The target is a winged helix DNA-binding protein from Isoptericola, possibly a single domain of it. Its site is mostly helical and combines a nonpolar patch, formed by helices near both ends of the chain, with an arginine-rich surface.

Target sequence: MSDDATTALVTALERLSRAQREAAARIAGDLGRPRAALGVVRLLRVRGPVQLCEVADTLRVDASVASRQVGALVEGGYVRRTVDETDRRARTLELTDAGHRLAAQSDDRFDAFVAEAFADWSAEDLADAIDHIRDVADAISSVSQEAPPR

The starting design, an 86-residue, three-helix minibinder: SKEDVEKLYLQLLDKLSELTKPLGELYITEGPDAAKKELKKQAKKIFKELAKNYPGLTKDDLEEVFSEGTDVINEFVTLRAKLRMR

Here is the predicted structure of the unmutated complex.
Amino acid sequence: MSDDATTALVTALERLSRAQREAAARIAGDLGRPRAALGVVRLLRVRGPVQLCEVADTLRVDASVASRQVGALVEGGYVRRTVDETDRRARTLELTDAGHRLAAQSDDRFDAFVAEAFADWSAEDLADAIDHIRDVADAISSVSQEAPPR
Amino acid sequence: SKEDVEKLYLQLLDKLSELTKPLGELYITEGPDAAKKELKKQAKKIFKELAKNYPGLTKDDLEEVFSEGTDVINEFVTLRAKLRMR
Repeated sequence: MSDDATTALVTALERLSRAQREAAARIAGDLGRPRAALGVVRLLRVRGPVQLCEVADTLRVDASVASRQVGALVEGGYVRRTVDETDRRARTLELTDAGHRLAAQSDDRFDAFVAEAFADWSAEDLADAIDHIRDVADAISSVSQEAPPR
Repeated sequence: SKEDVEKLYLQLLDKLSELTKPLGELYITEGPDAAKKELKKQAKKIFKELAKNYPGLTKDDLEEVFSEGTDVINEFVTLRAKLRMR
């Protein structure tokens, strides 16, 4: 792939990443919550119970940052720690009822944001964009799984 | 404030994205560890200047922004390098 095409692709992906982060921050501000806290809540809603290391890995933060984020949610009553029945030394993190309600509020705000952001898009244009994004994601996943050259 | 964390993050990404191309080239010539080390070195200089505009942020907030921002850009540096080496 040419250097110009590579630069254009990576630049577009960086811009998309920035836009997604900005949208998440806006939704968090509307709910009066830190963006990262809503990230944990949404992760737990999607995946169910997970360990702290999985939170850190998924949110791309150090274990100490993840621990602090989770601890605040536990103190706030949104997350609880439970004992894994197959390994009693392992602790899993899962949403409380209040955590599920916060996740639902976040989902509603996200849905409203998406509806507004794409309000002027035809169904055909949106479907085409989705197909292209999927194809790009599949290509990137293939490249990312390759071992780095020596 | 929480809004300031996100503003600082987005400013950091804007500045660091300018490094993706030259660090991708460094990745190709000197390897991923050299590119990552150079990214962190340059990112520290940029971040020090940007953080001056956010005196109310805690040390934990600043560490979070720096860590996440450099990790994301390192992923784009790596992707660019791999695309060029194919």

Nothing here is measured in the laboratory; structures and effects alike are computed predictions. Each round makes one or more substitutions in the template, the best binder design so far, and is compared with it.

## Round 1

The binder receives Y to A at position 27, D to N at position 60 and R to P at position 84. Predicted affinity is much lower, and no reliable complex emerges. In the template, Y27 grazes target P148, while D60 and R84 form salt bridges with target R68 and D3, respectively. Both charges disappear, and proline may distort helix 3, but these effects cannot be separated.

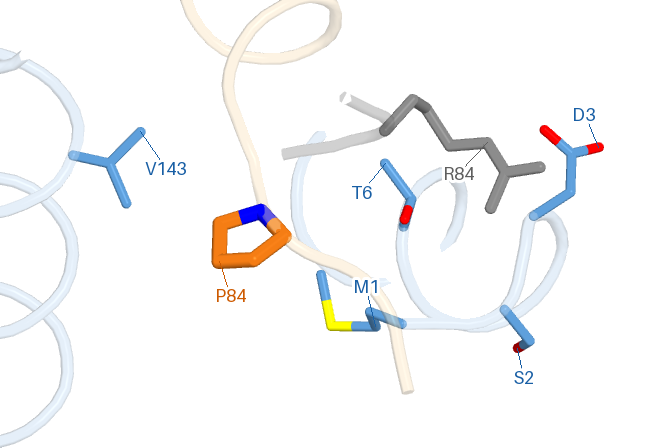
R (gray) to P (orange) at position 84, overlaid on the template complex, with target M1, D3 and T6 in blue. The close-ups each come from a single predicted structure, whose polar contacts are dashed; only those that persist from model to model count as bonds in the text.

## Round 2

F to K at position 76 is predicted to weaken binding greatly. The phenylalanine, on helix 3, lies against target V10, L13, E14 and S17. The variant cannot be placed with confidence, plausibly because a flexible, charged side chain is a poor substitute for a ring on this partly nonpolar surface.

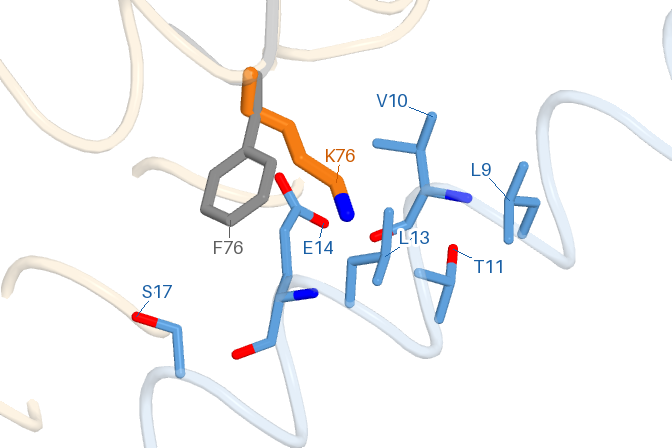
F to K at position 76, overlaid on the template complex beside target V10, L13, E14 and S17.

## Round 3

With L to A at position 79, predicted affinity is far lower. This helix 3 leucine rests on target I140, and without it the binder's placement is uncertain. Alanine is probably too short to maintain that hydrophobic contact.

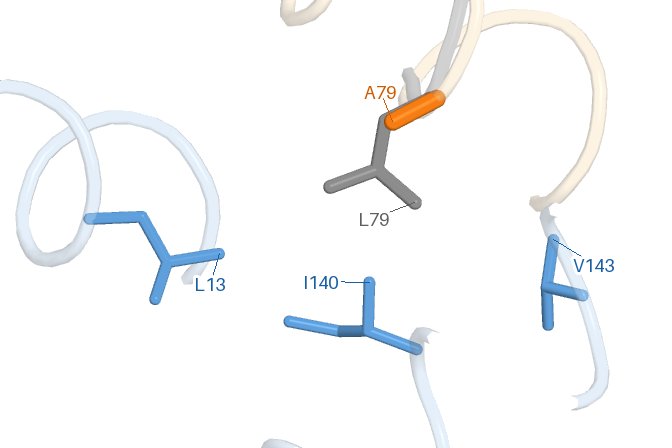
L to A at position 79, overlaid on the template complex near target L13, I140 and V143.

## Round 4

K to E at position 2 is predicted to strengthen binding, and the variant becomes the template. Both side chains, at the start of helix 1, lie against target P34, so the contacts do not explain the gain. A negative charge may be better suited to the neighborhood of target R35.

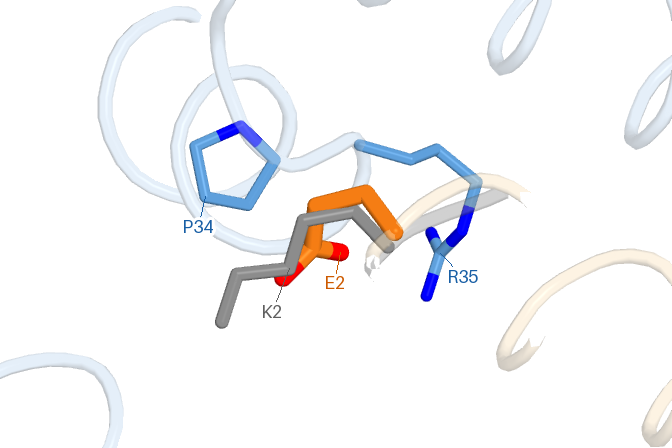
K to E at position 2, with target P34 and R35.

## Round 5

Y to R at position 9, L to R at position 10 and E to Y at position 64 together give much lower predicted affinity, with no dependable binding geometry. On the template's helix 1, Y9 contacts target R21, and L10 contacts target R18 and E22. On helix 3, E64 touches target V65 and hydrogen bonds to Q69. The new arginines may repel the target's own, although no substitution is tested alone here.

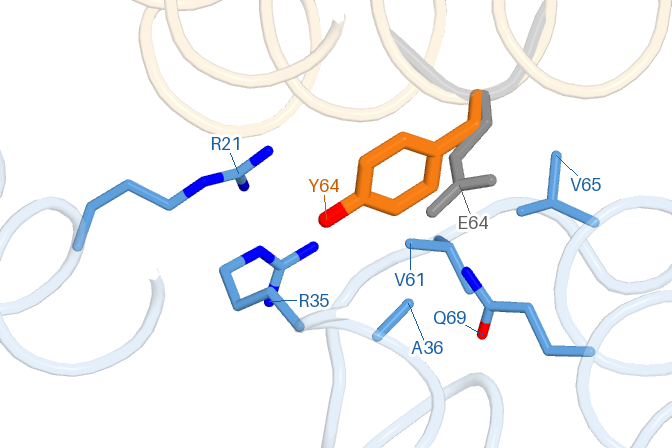
E to Y at position 64, overlaid on the template complex near target R35, V65 and Q69.

## Round 6

R to Y at position 80 leaves predicted affinity about the same, and the template stands. The helix 3 arginine forms a salt bridge with target D3 and a hydrogen bond with T7. Tyrosine instead hydrogen bonds to D3, and both side chains cover target T6 and V10, which suggests an even trade.

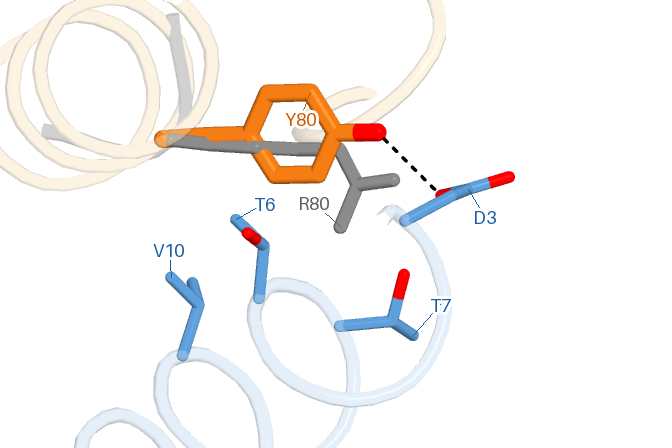
R to Y at position 80, with target D3, T6, T7 and V10.

## Round 7

After L to V at position 83, predicted affinity is lower, so leucine stays. Near the end of helix 3, valine keeps leucine's contact with target T6 and adds M1. Elsewhere, binder V72 gains contact with target R60, and binder E6 loses its packing against target R35. These mixed changes give no clear cause; valine's weaker preference for helices may contribute.

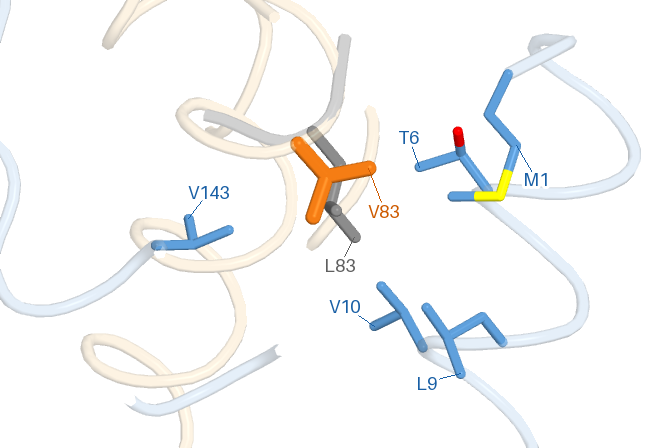
L to V at position 83, with target M1, T6 and V143.

## Round 8

Substituting F to R at position 76 is predicted to weaken binding sharply. Arginine forms a salt bridge with target E14 but gives up the ring's contacts with V10, L13 and S17. Helix 1 also suffers, losing the packing of E6 against target R35 and of L10 against target E22, and the hydrogen bond from T20 to target E14. An ion pair apparently cannot replace the ring's nonpolar coverage.

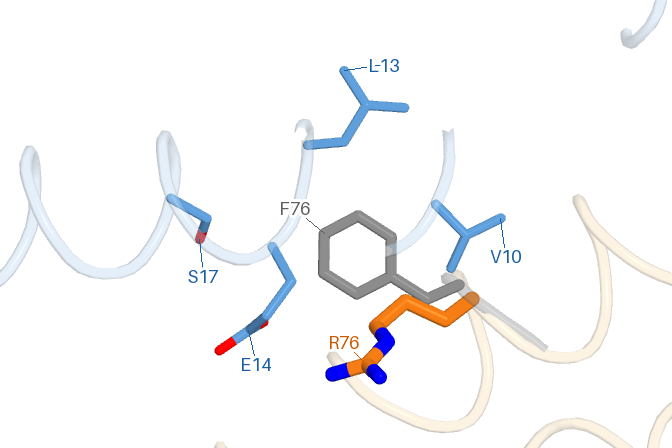
F to R at position 76, with target V10, L13, E14 and S17.

## Round 9

E to S at position 64 has little effect on predicted affinity and is not retained. The shorter serine only brushes target V65 and lacks glutamate's hydrogen bond to Q69. Binder E63 loses a salt bridge with target R68, but two like-charge pairings also disappear, binder E25 with target D3 and binder D71 with target D62. These changes may cancel.

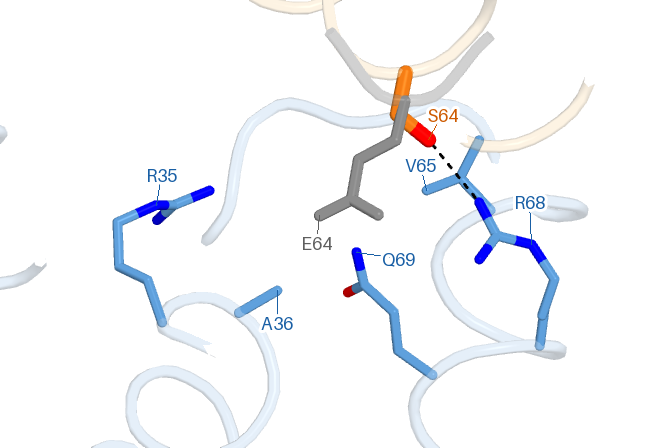
E to S at position 64, with target V65, R68 and Q69.

## Round 10

This round combines E to I at position 2, Y to I at position 27 and I to R at position 73. Predicted affinity is far lower, and the variant has no trustworthy placement. In the template, E2 contacts target P34, while Y27 and I73 only skim target P148 and E14, respectively. Such light contacts explain little; losing the favorable glutamate or disturbing the binder's own helix packing could each matter.

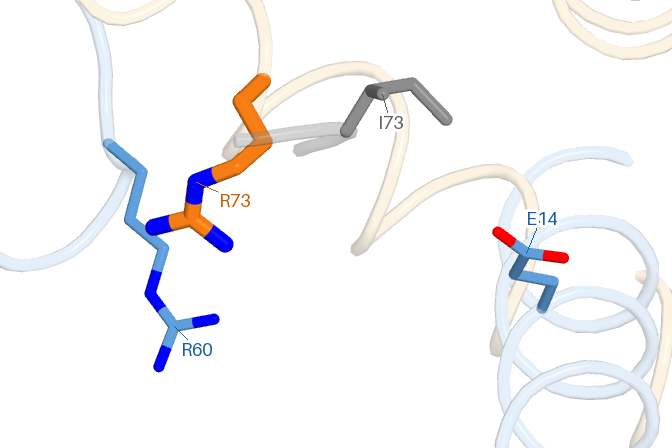
I to R at position 73, overlaid on the template complex near target E14 and R60.

## Round 11

With D to N at position 71, predicted affinity is higher, and the substitution enters the template. The helix 3 aspartate sits close to another negative charge, D62 in a target loop. Asparagine hydrogen bonds to D62 and to the backbone of target R60, and also rests against R60. A neutral amide of similar size thus appears to turn repulsion into attraction. Binder E63 and V72 gain contacts with target V65 and R60, respectively, while binder E64 loses its hydrogen bond to target Q69.

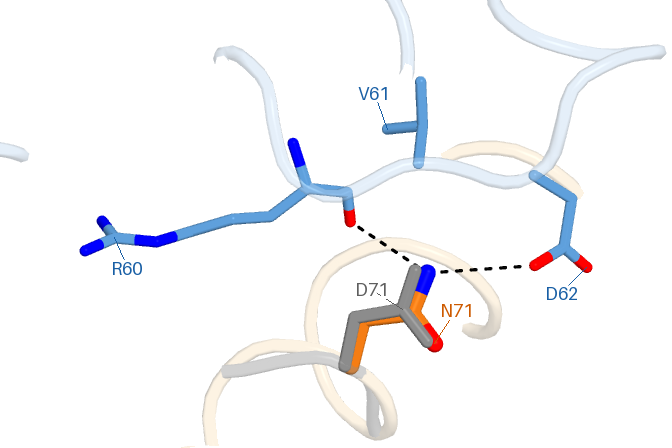
D to N at position 71, with target R60, V61 and D62.

## Round 12

L to F at position 13, P to E at position 32 and R to Y at position 80 together are predicted to strengthen binding, and all are carried forward. On helix 1, leucine scarcely reaches target R18, whereas phenylalanine spreads over E14, S17 and R18. On helix 2, proline's contact with target P148 is lost. Y80 hydrogen bonds to target D3 in place of a salt bridge, and covers T6 and V10.

Binder D14 also settles against target R18, and the hydrogen bond to the target M1 backbone passes from binder R84 to R86. Since Y80 alone is neutral in round 6, the F13 ring is a plausible contributor, but no variant isolates it.

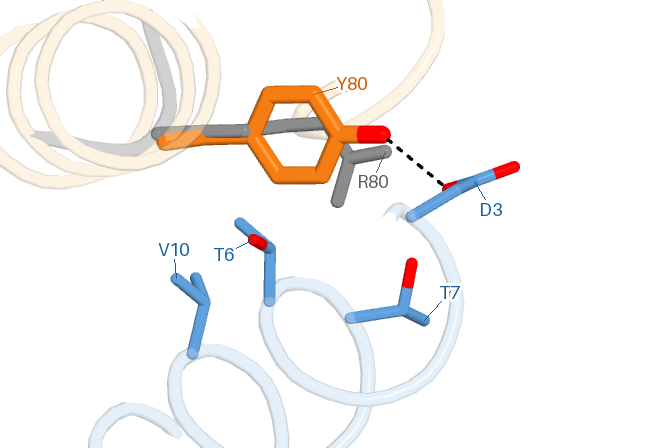
R to Y at position 80, beside target D3, T6, T7 and V10.

## Round 13

E to V at position 63 leaves predicted affinity essentially unchanged, and glutamate stays. On helix 3, it hydrogen bonds to target S64, contacts V65 and pairs with R68; valine merely grazes V65. Binder E64 meanwhile trades a salt bridge with target R35 for a hydrogen bond to Q69. The lost polar contacts may be worth little because water competes for them.

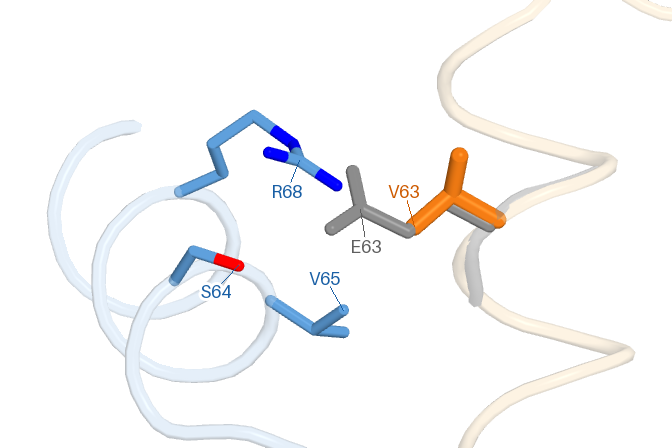
E to V at position 63, with target S64, V65 and R68.

## Round 14

For R to L at position 84, predicted affinity is similar, and the template is kept. Leucine still lies against target D3 and T6 but cannot form arginine's salt bridge with D3. Binder Y80 gains contact with target T7, and binder R86 loses its backbone bond to target M1. The charge seems dispensable at this end of helix 3.

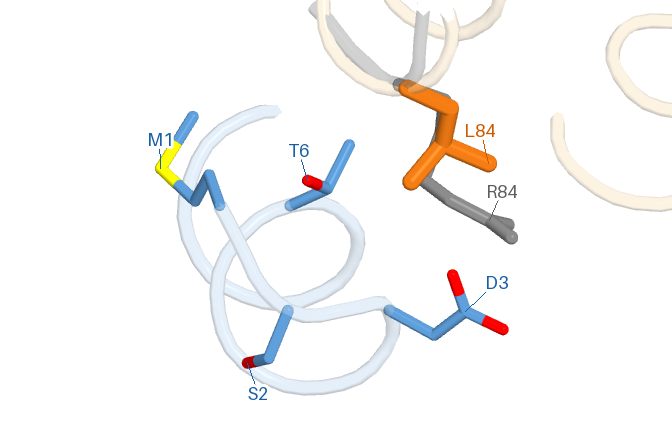
R to L at position 84, with target M1, D3 and T6.

## Round 15

L to V at position 79 is predicted neither to strengthen nor to weaken binding appreciably, so leucine remains. Valine preserves the contact with target I140, although binder D14 loses its packing against target R18. Taken with round 3, this suggests that the position needs more nonpolar bulk than alanine offers, with some freedom of shape.

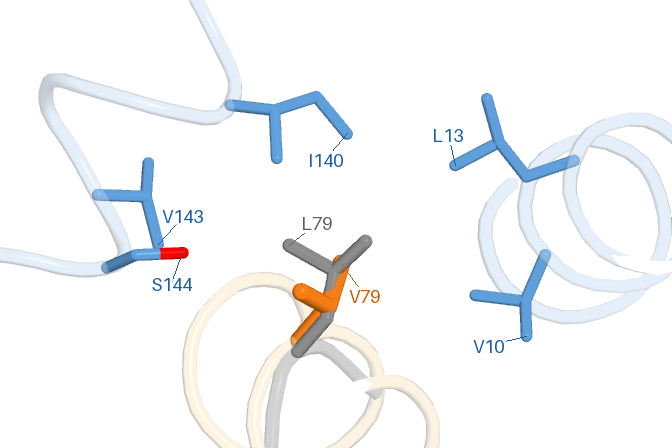
L to V at position 79, with target L13, I140 and V143.

## Round 16

K to Y at position 21 gives comparable predicted affinity and is not adopted. The helix 1 lysine pairs with target D3. Tyrosine instead lies on target T7 and V10, hydrogen bonding to T11 and to the backbones of T7 and T11. Binder E25 no longer crowds target D3, but binder Y80 and R86 lose their hydrogen bonds to target D3 and M1, respectively. The gains apparently just offset the losses.

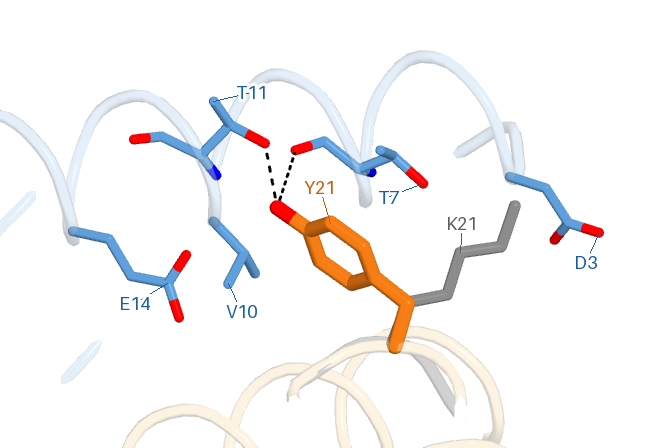
K to Y at position 21, with target D3, T7, V10 and T11.

## Round 17

The binder receives A to K at position 34, T to V at position 78 and K to E at position 82. Predicted affinity hardly moves, and none is kept. Positions 34 (helix 2) and 78 (helix 3) make no persistent target contact before or after. K82 touches target V143 and hydrogen bonds to the S144 backbone, whereas glutamate only skims both. These contacts seem minor, unless the other substitutions compensate.

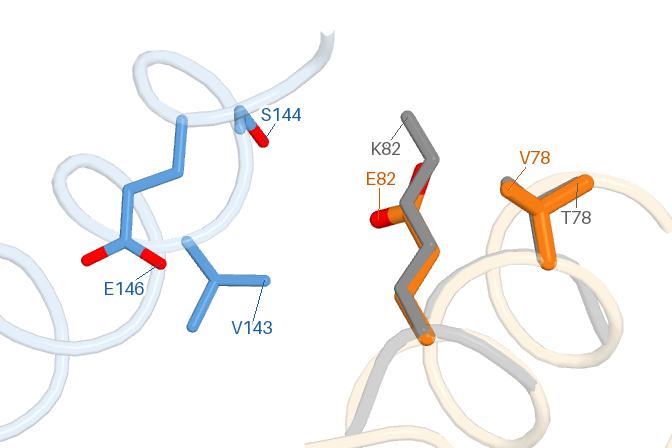
K to E at position 82 and T to V at position 78, with target V143, S144 and E146.

## Round 18

With E to D at position 64, predicted affinity is about the same, and the template stands. Both acids contact target V65, while the salt bridge switches from target R35 to R68. Binder D60 loses a backbone hydrogen bond with R68, and binder M85 gains contact with target P149. As serine is also tolerated, no particular polar partner appears essential here.

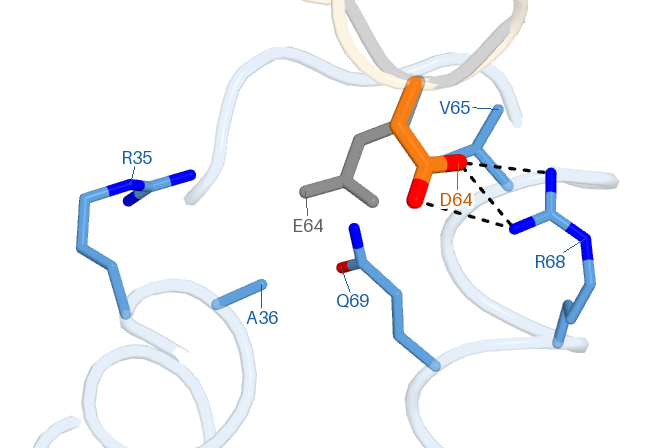
E to D at position 64, with target R35, V65 and R68.

## The resulting design and the target's preferences

The best design overall is the round 12 variant, whose predicted affinity is much higher than that of the start. It carries K to E at position 2, L to F at position 13, P to E at position 32, D to N at position 71 and R to Y at position 80.

Final sequence: SEEDVEKLYLQLFDKLSELTKPLGELYITEGEDAAKKELKKQAKKIFKELAKNYPGLTKDDLEEVFSEGTNVINEFVTLYAKLRMR

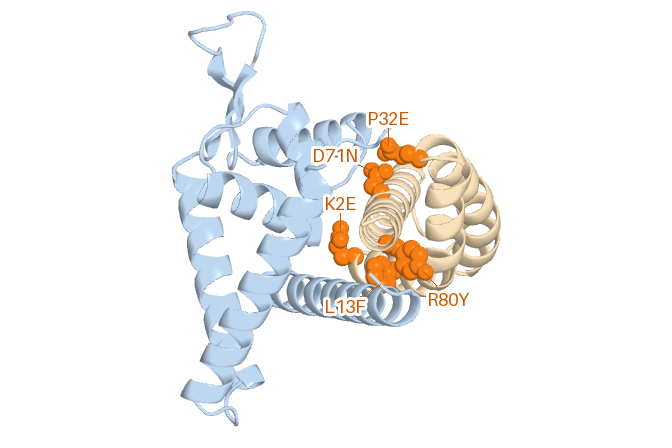
The whole final complex, with the target pale blue, the binder pale orange and side chains that differ from the start as orange spheres.

The predictions favor a hydrophobic face on binder helix 3: phenylalanine at position 76 over target V10 and L13, leucine or valine at 79 against target I140, and leucine rather than valine at 83 beside target T6. On helix 1, phenylalanine at 13 extends the packing, though its individual contribution is unresolved.

Around this face, the favored design presents acids to the target's arginines, with binder E6 and E68 meeting R21 and R35, binder D14 meeting R18, and binder E75 meeting R60; these pairs are modelled but not tested by substitution. Glutamate is preferred to lysine at position 2, whereas position 71, facing target D62, does better with a neutral hydrogen-bonding amide. Binder positions 21, 63, 64, 80 and 84 tolerate the single substitutions tried.

The predictions disfavor a positive charge at position 76, a side chain as small as alanine at 79 and an acid at 71. On the less specific evidence of combined substitutions, they also caution against arginines at 9, 10 and 73 and proline within helix 3.